A histidine sits near the middle of the binding site on the DUF5329 domain-containing protein from Acinetobacter, amid a largely helical surface of polar and aliphatic side chains. An 81-residue minibinder meets this surface with two helices and a phenylalanine-rich tail.

Target sequence: MKKIYFFFTLALICISASSFAKKMEDDEFHRYLKQNNELGQQYHNDLSVAIVTGDRQAIPNKICAIYKISLEQAKIAKENKHLKNSHQAETLATENINNLEAILTPHQKPITKYCQVTKRTNTD

Starting binder: QSSEERLERLRKEIREYFRLMRHIIKLDLIIEELEEESEDDDEEEEAKEKKEELRELKKELLELYQKFQKVRAIFFFFFFN

A model of the two together, with the target as the first chain:
């Protein structure tokens, strides 16, 4: 048994394993963004109506719904930088994240605790 | 215009939209505090002035949101084709 042949076989396996990152095709990503656009429009409309009518109980639910979609889209777009619209999708999702984090008063919990979500960290 | 210029213009409009929402929420809390405290005539007049400002901000928010809908490709955090 040749050691060189064994090392080449292991290298091929490692290359295949390194492609485990969940990648979307362009049409799949387009449909995902279209779905988010429809949901986001509905949630933003509901939030605007709640604010204008003074329905304070509806505001947290809509803020958190938009925040969760924004976190997911930013993550997926960042994982798929090779796709045509990934930069725009990440940029606009990040803009919403930043603005939603700023909407709460200084006396309230961070939005991650307010919405009961966890952001992934780069380190443990 | 270029896609980067359109993207930057959308970001600025989104910031203004959220700025209006934040201001409205803050004014609503201030008005509530003014109305819960004493029945002082000066505080009642201040509350009336802030309620008028609140009404104008709500009108601005609705106008900006309607502008987003008319563009047909609303991008609060999505792409445009």
């Amino acid at each position: 048994m040749k050691k060189i042949y064994f090392f080449f076989t292991l290298a091929l396996i490692c290359i295949s394993a390194s492609s485990f990152a969940k990648k979307m095709e362009d049409d799949e990503f387009h449909r995902y963004l279209k779905q988010n656009n429809e949901l986001g429009q509905q949630y933003h409309n509901d939030l605007s109506v709640a604010i204008v009518t003074g329905d304070r109980q509806a505001i947290p639910n809509k803020i958190c719904a938009i925040y969760k979609i924004s976190l997911e889209q930013a993550k997926i777009a960042k994982e798929n930088k090779h796709l045509k619209n990934s930069h725009q999708a990440e940029t606009l999702a990040t803009e919403n994240i930043n603005n939603l984090e700023a909407i709460l008063t200084p006396h309230q919990k961070p939005i991650t605790k307010y919405c009961q979500v966890t952001k992934r960290t780069n380190t443990d | 215009q270029s896609s980067e210029e359109r993207l930057e213009r959308l970001r600025k409009e989104i910031r203004e939209y959220f700025r209006l929402m934040r201001h409205i929420i803050k004014l609503d809390l201030i008005i509530e505090e003014l109305e819960e405290e004493s029945e002082d005539d000066d505080e009642e007049e201040e509350a009336k002035e802030k309620k008028e400002e609140l009404r104008e901000l709500k009108k601005e928010l609705l106008e900006l949101y309607q502008k987003f809908q008319k563009v047909r490709a609303i991008f609060f955090f999505f792409f445009f084709n």

All structures and binding effects here are computed predictions, not experimental observations. Each step mutates the incumbent, the best binder so far.

## Step 1: Phe18

Our model suggests that Phe18→Tyr enhances recognition of the target. On the binder's first helix, phenylalanine touches target His44, Asn99, Leu100 and Ile103. Tyrosine keeps Asn99 and Leu100 in a shifted pose and hydrogen-bonds to target Asn96, so its hydroxyl probably suits this partly polar patch. The variant becomes the incumbent.

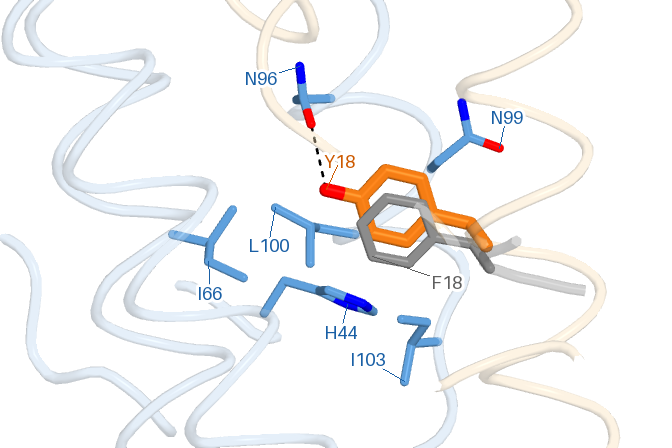
Phe18→Tyr, with the old side chain gray, the new one orange, and target residues including His44, Asn96 and Leu100 blue. These views use one predicted model apiece and draw its polar contacts as dashes; some don't hold up in repeat predictions, and the text doesn't count them.

## Step 2: Tyr65

At first pass, Tyr65→Leu seems to hurt predicted binding badly. From the second helix, tyrosine rests on target Ile51 and Val52 and hydrogen-bonds to the Ile51 backbone. Leucine, shorter and without a hydroxyl, only grazes target Ser48 as the pose moves.

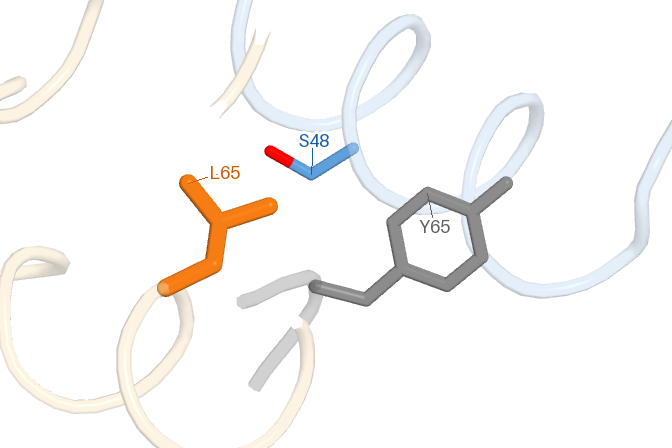
Tyr65→Leu near target Ser48, with the old binder laid onto the new pose.

## Step 3: Tyr18, Phe76, Phe80

The bottom line on Tyr18→Leu + Phe76→Ala + Phe80→Tyr is much poorer predicted binding. Binder Tyr18 and the Phe76 backbone ordinarily hydrogen-bond to target Asn96, while binder Phe80 meets target His30 and Lys34. The variant cannot be placed reliably, so its contacts offer no explanation.

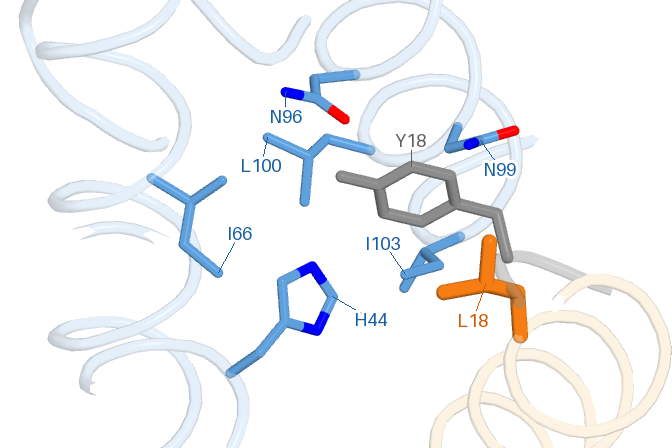
Tyr18→Leu with target His44, Asn96, Asn99 and Leu100.

## Step 4: Tyr17, Ile25, Phe78

For Tyr17→Ser + Ile25→Met + Phe78→Asn, the computed call is greatly weakened binding. Serine loses tyrosine's hydrogen bond to target His44, and asparagine abandons target His30, Leu33, Asn85 and Gln88. Methionine settles against target Ile63 and Ile103, apparently too little to offset the missing rings, whose separate costs are unknown.

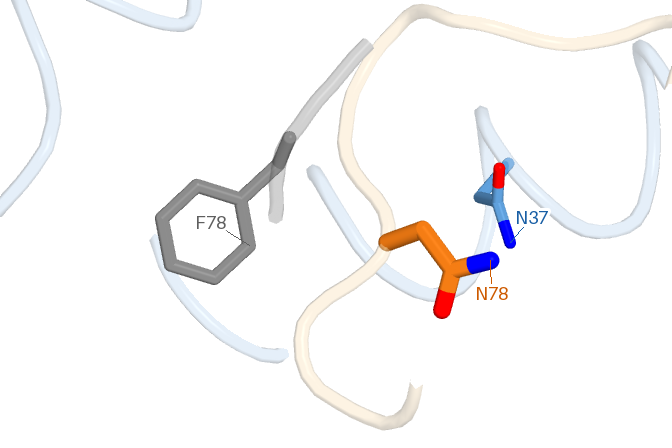
Phe78→Asn near target Asn37, with the old binder laid onto the new pose.

## Step 5: Ile14

The Ile14→Phe variant is predicted to bind worse. On the first helix, isoleucine lies against target Glu95 and Asn96, whereas phenylalanine finds no stable partner and the binder shifts. The ring may be too bulky here.

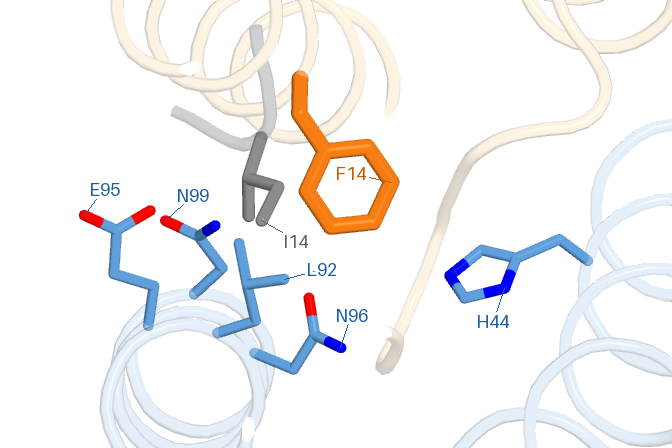
Ile14→Phe with target Leu92, Glu95 and Asn96.

## Step 6: Tyr18, Phe76, Phe78

The modelled interaction of Tyr18→Leu + Phe76→Tyr + Phe78→Leu loses much strength against the incumbent. The original residues hydrogen-bond to target Asn96 or Asn37, but no dependable arrangement emerges for their replacements. Tyr18→Leu, shared with step 3, is a suspect, although it is not tested alone.

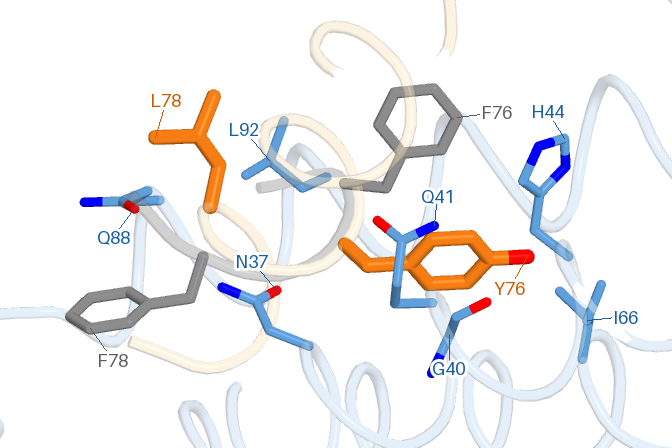
Phe78→Leu + Phe76→Tyr, laid onto the earlier pose, with target Asn37, His44 and Gln88.

## Step 7: Phe77, Phe78, Phe80

Our model suggests that Phe77→Gly + Phe78→Tyr + Phe80→Asp hardly affects recognition. Glycine vacates the pocket around target Asn36, Ile69 and Gln73 and makes a backbone hydrogen bond to target Gln88. Aspartate has no lasting contact, but tyrosine covers target His30, Leu33, Lys34 and Asn37. Rearrangement may compensate for the losses, and the incumbent stays.

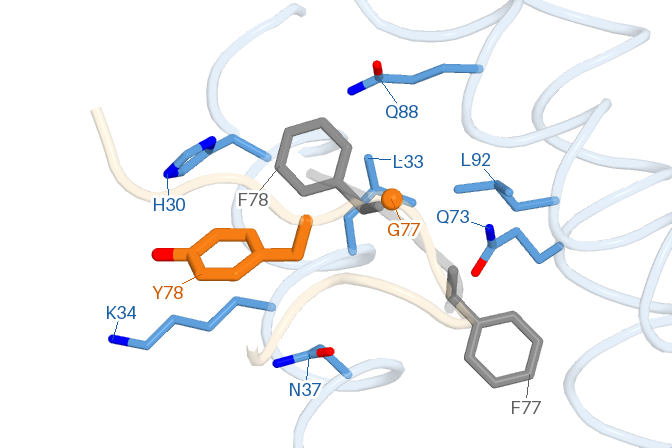
Phe77→Gly + Phe78→Tyr with target His30, Leu33, Gln73 and Gln88.

## Step 8: Glu4, Arg11, Ala73

On a quick reading, Glu4→Ala + Arg11→Trp + Ala73→Lys seems to hurt predicted binding. Tryptophan still touches target Thr91 and Glu95 but cannot reproduce arginine's salt bridge to the latter. Lysine loses the tail alanine's backbone hydrogen bond to target Gln41 and its contact with target His44. Either loss could matter; binder Glu4 only brushes target His87 to begin with.

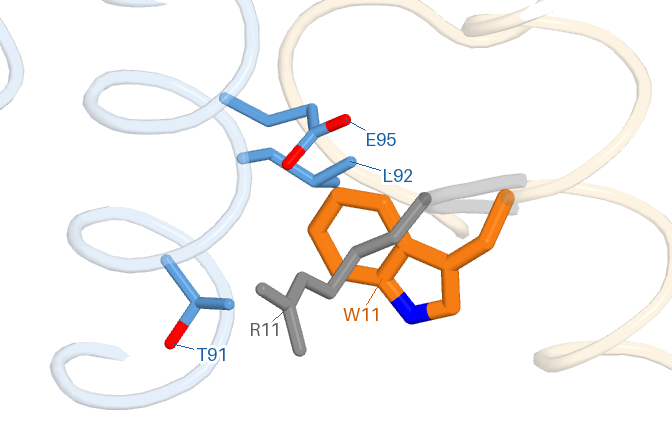
Arg11→Trp with target Thr91, Leu92 and Glu95.

## Step 9: Ile14, Phe75, Phe76

The verdict on Ile14→Gln + Phe75→Met + Phe76→Leu is essentially unaffected predicted binding. Glutamine retains isoleucine's contact with target Glu95 and hydrogen-bonds to the target's Asn96 and Leu92 backbone. In the tail, methionine remains peripheral and leucine preserves the backbone bond to target Asn96. These mutations appear tolerated but are not carried forward.

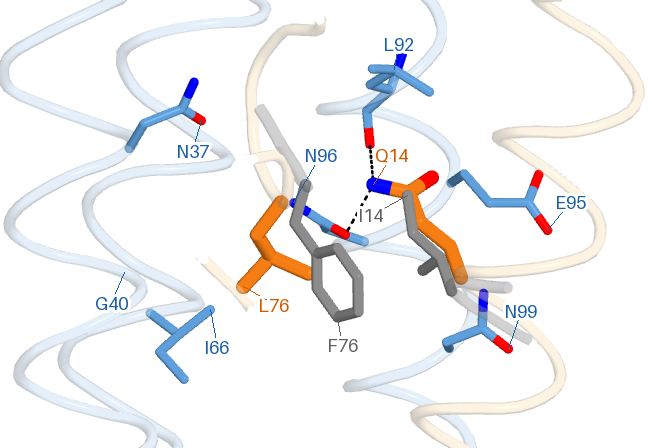
Ile14→Gln + Phe76→Leu with target Leu92, Glu95 and Asn96.

## Step 10: Ala73, Phe79, Phe80

For Ala73→Leu + Phe79→Trp + Phe80→Arg, the computed call is roughly unchanged binding. Leucine keeps the backbone bond to target Gln41. As the pose shifts, binder position 79 trades target Gln88 for His30 and Leu33, perhaps compensating for position 80, which releases target His30 and Lys34. The incumbent stands.

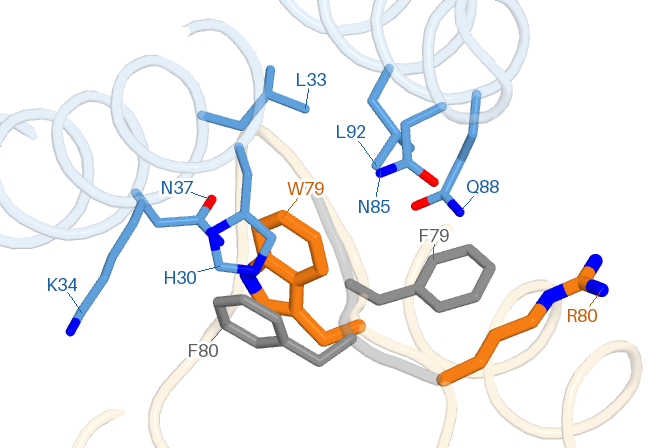
Phe79→Trp + Phe80→Arg with target His30, Leu33, Lys34 and Gln88.

## Step 11: Arg15

The Arg15→Glu variant is expected to bind far worse. This first-helix arginine forms a salt bridge with target Glu95, whereas glutamate holds no persistent contact. Charge reversal plausibly turns attraction into repulsion, and nearby binder residues Leu7, Arg11 and Ile14 also lose contacts.

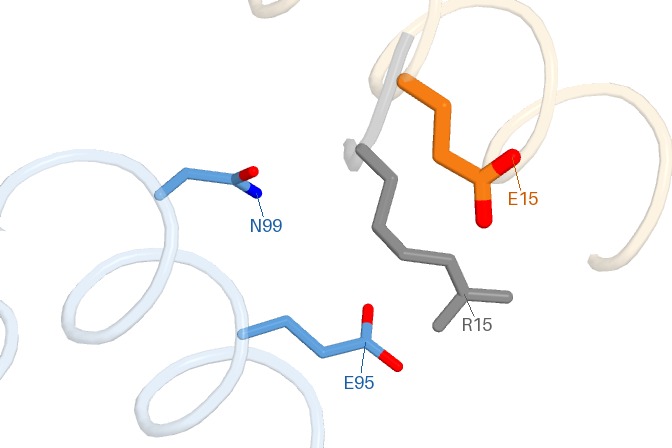
Arg15→Glu with target Glu95 and Asn99.

## Step 12: Glu32, Gln69, Phe76

The modelled interaction of Glu32→Gln + Gln69→Asn + Phe76→Ala gains strength over the incumbent, and all three mutations are carried forward. Local contacts do not explain this: binder Gln32 touches target Arg56 without the former salt bridge, binder position 69 remains marginal, and alanine loses the backbone bond to target Asn96.

The pose, however, changes. Binder Tyr18 adds a hydrogen bond to target His44. In the tail, Phe78 takes the pocket formerly held by Phe77, while Phe79 covers target His30 and Leu33. This reseating may underlie the gain, but no single mutation can be credited.

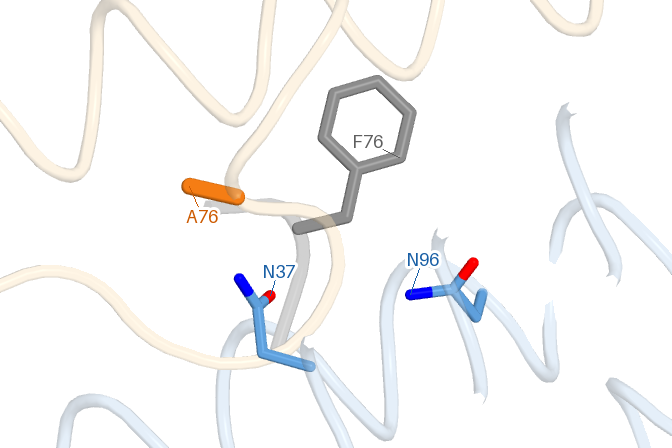
Phe76→Ala with target Asn37 and Asn96.

## Step 13: Leu7

Our model suggests that Leu7→Phe severely hinders recognition. Both side chains meet target Gln88, Thr91 and Leu92, but farther along the first helix, Tyr18 and Arg22 lose hydrogen bonds to the target's His44 and Asn99 backbone, respectively. The larger ring may disturb how the helix sits.

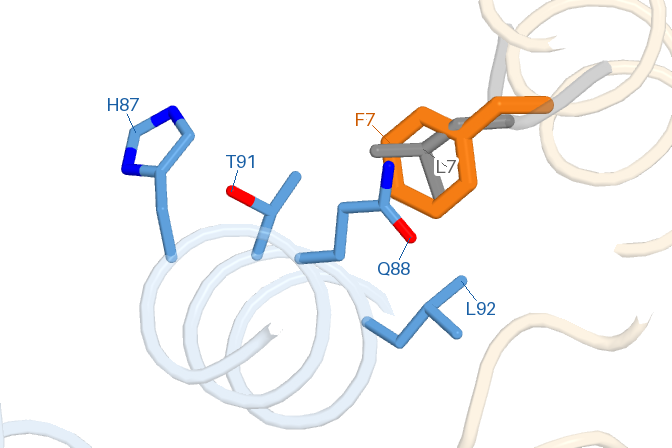
Leu7→Phe with target Gln88, Thr91 and Leu92.

## Step 14: Ile25, Phe77, Phe78

At first pass, Ile25→Leu + Phe77→Val + Phe78→Ser seems to hurt predicted binding. Leucine keeps target Ile51 and adds Ile59. Valine loses contact with target His44 and backbone bonds to target Asn37 and Asn96, while serine leaves the pocket at target Ile69. The tail losses are the likelier cause.

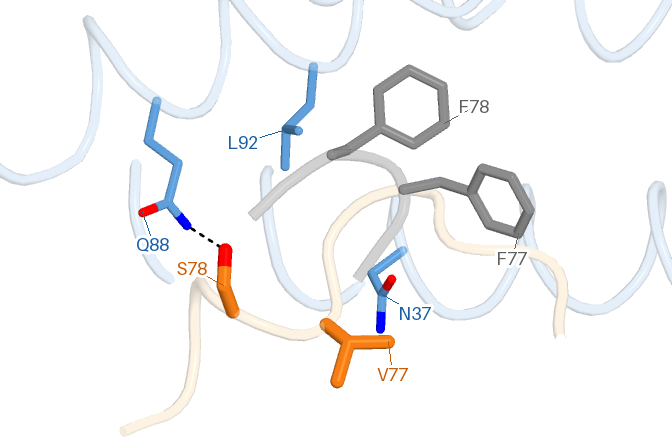
Phe78→Ser + Phe77→Val near target Asn37, Gln88 and Leu92, with the old binder laid onto the new pose.

## Step 15: Tyr18, Phe77, Phe79

The bottom line on Tyr18→Leu + Phe77→Asp + Phe79→Tyr is far poorer predicted binding. In the incumbent, Tyr18 bridges target His44 and Asn96, and both tail residues bond to target Asn37 through their backbones. Like the other Leu18 variants, this one yields no trustworthy structure, implicating that mutation without isolating it.

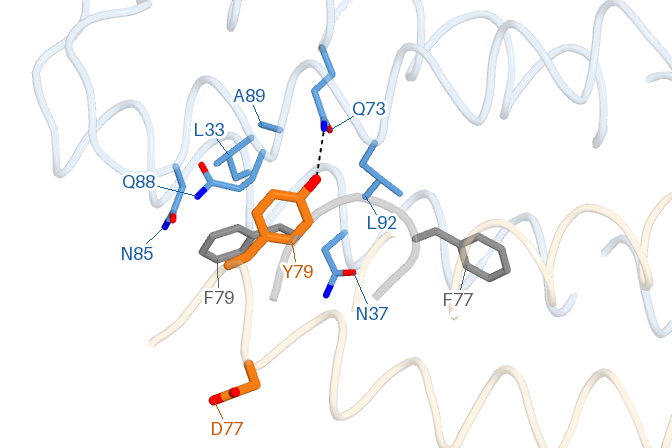
Phe79→Tyr + Phe77→Asp with target Leu33, Asn37 and Gln88.

## Step 16: Leu7, Ile25, Phe78

For Leu7→Phe + Ile25→Met + Phe78→Ala, the computed call is sharply weakened binding. Binder position 7 keeps its partners, and methionine adds target Ile103. Alanine retains the backbone bond to target Asn37 but leaves target Ile69, Ser70 and Gln73. Since Leu7→Phe is very costly alone, the price of that withdrawal is uncertain.

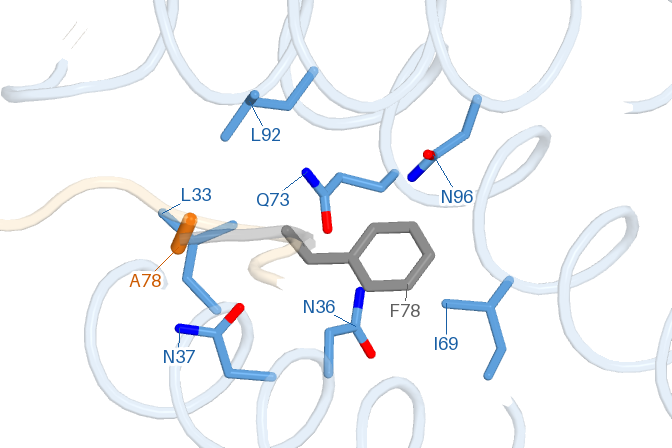
Phe78→Ala with target Leu33, Asn37, Ile69 and Gln73.

## What the predictions favor

The best design carries Phe18→Tyr + Glu32→Gln + Gln69→Asn + Phe76→Ala. It has a confidently modelled interface and is predicted to bind far better than the starting binder.

Final binder: QSSEERLERLRKEIREYYRLMRHIIKLDLIIQELEEESEDDDEEEEAKEKKEELRELKKELLELYQKFNKVRAIFAFFFFN

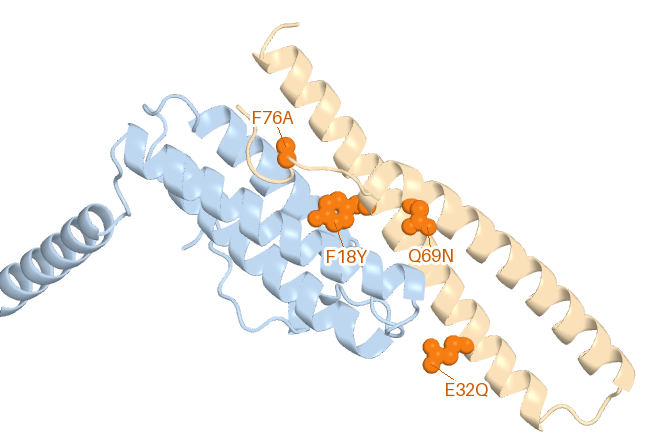
The final complex, with the target pale blue, the binder pale orange and the mutated side chains as orange spheres.

On the binder's first helix, the predictions favor tyrosine at 18 between target His44 and Asn96, and arginine at 15, probably also at 11, facing target Glu95. Leucine at 7 and isoleucine at 14 fit well, with glutamine apparently tolerated at 14. On the second helix, tyrosine is preferred at 65, beside target Val52.

The tail accepts more variation but seems to benefit from an aromatic residue at 78 and backbone hydrogen bonds to target Asn37. The predictions disfavor phenylalanine at binder position 7 or 14, glutamate at 15 and leucine at 65, and, on the evidence of combined mutations only, leucine at 18 and small side chains at 78.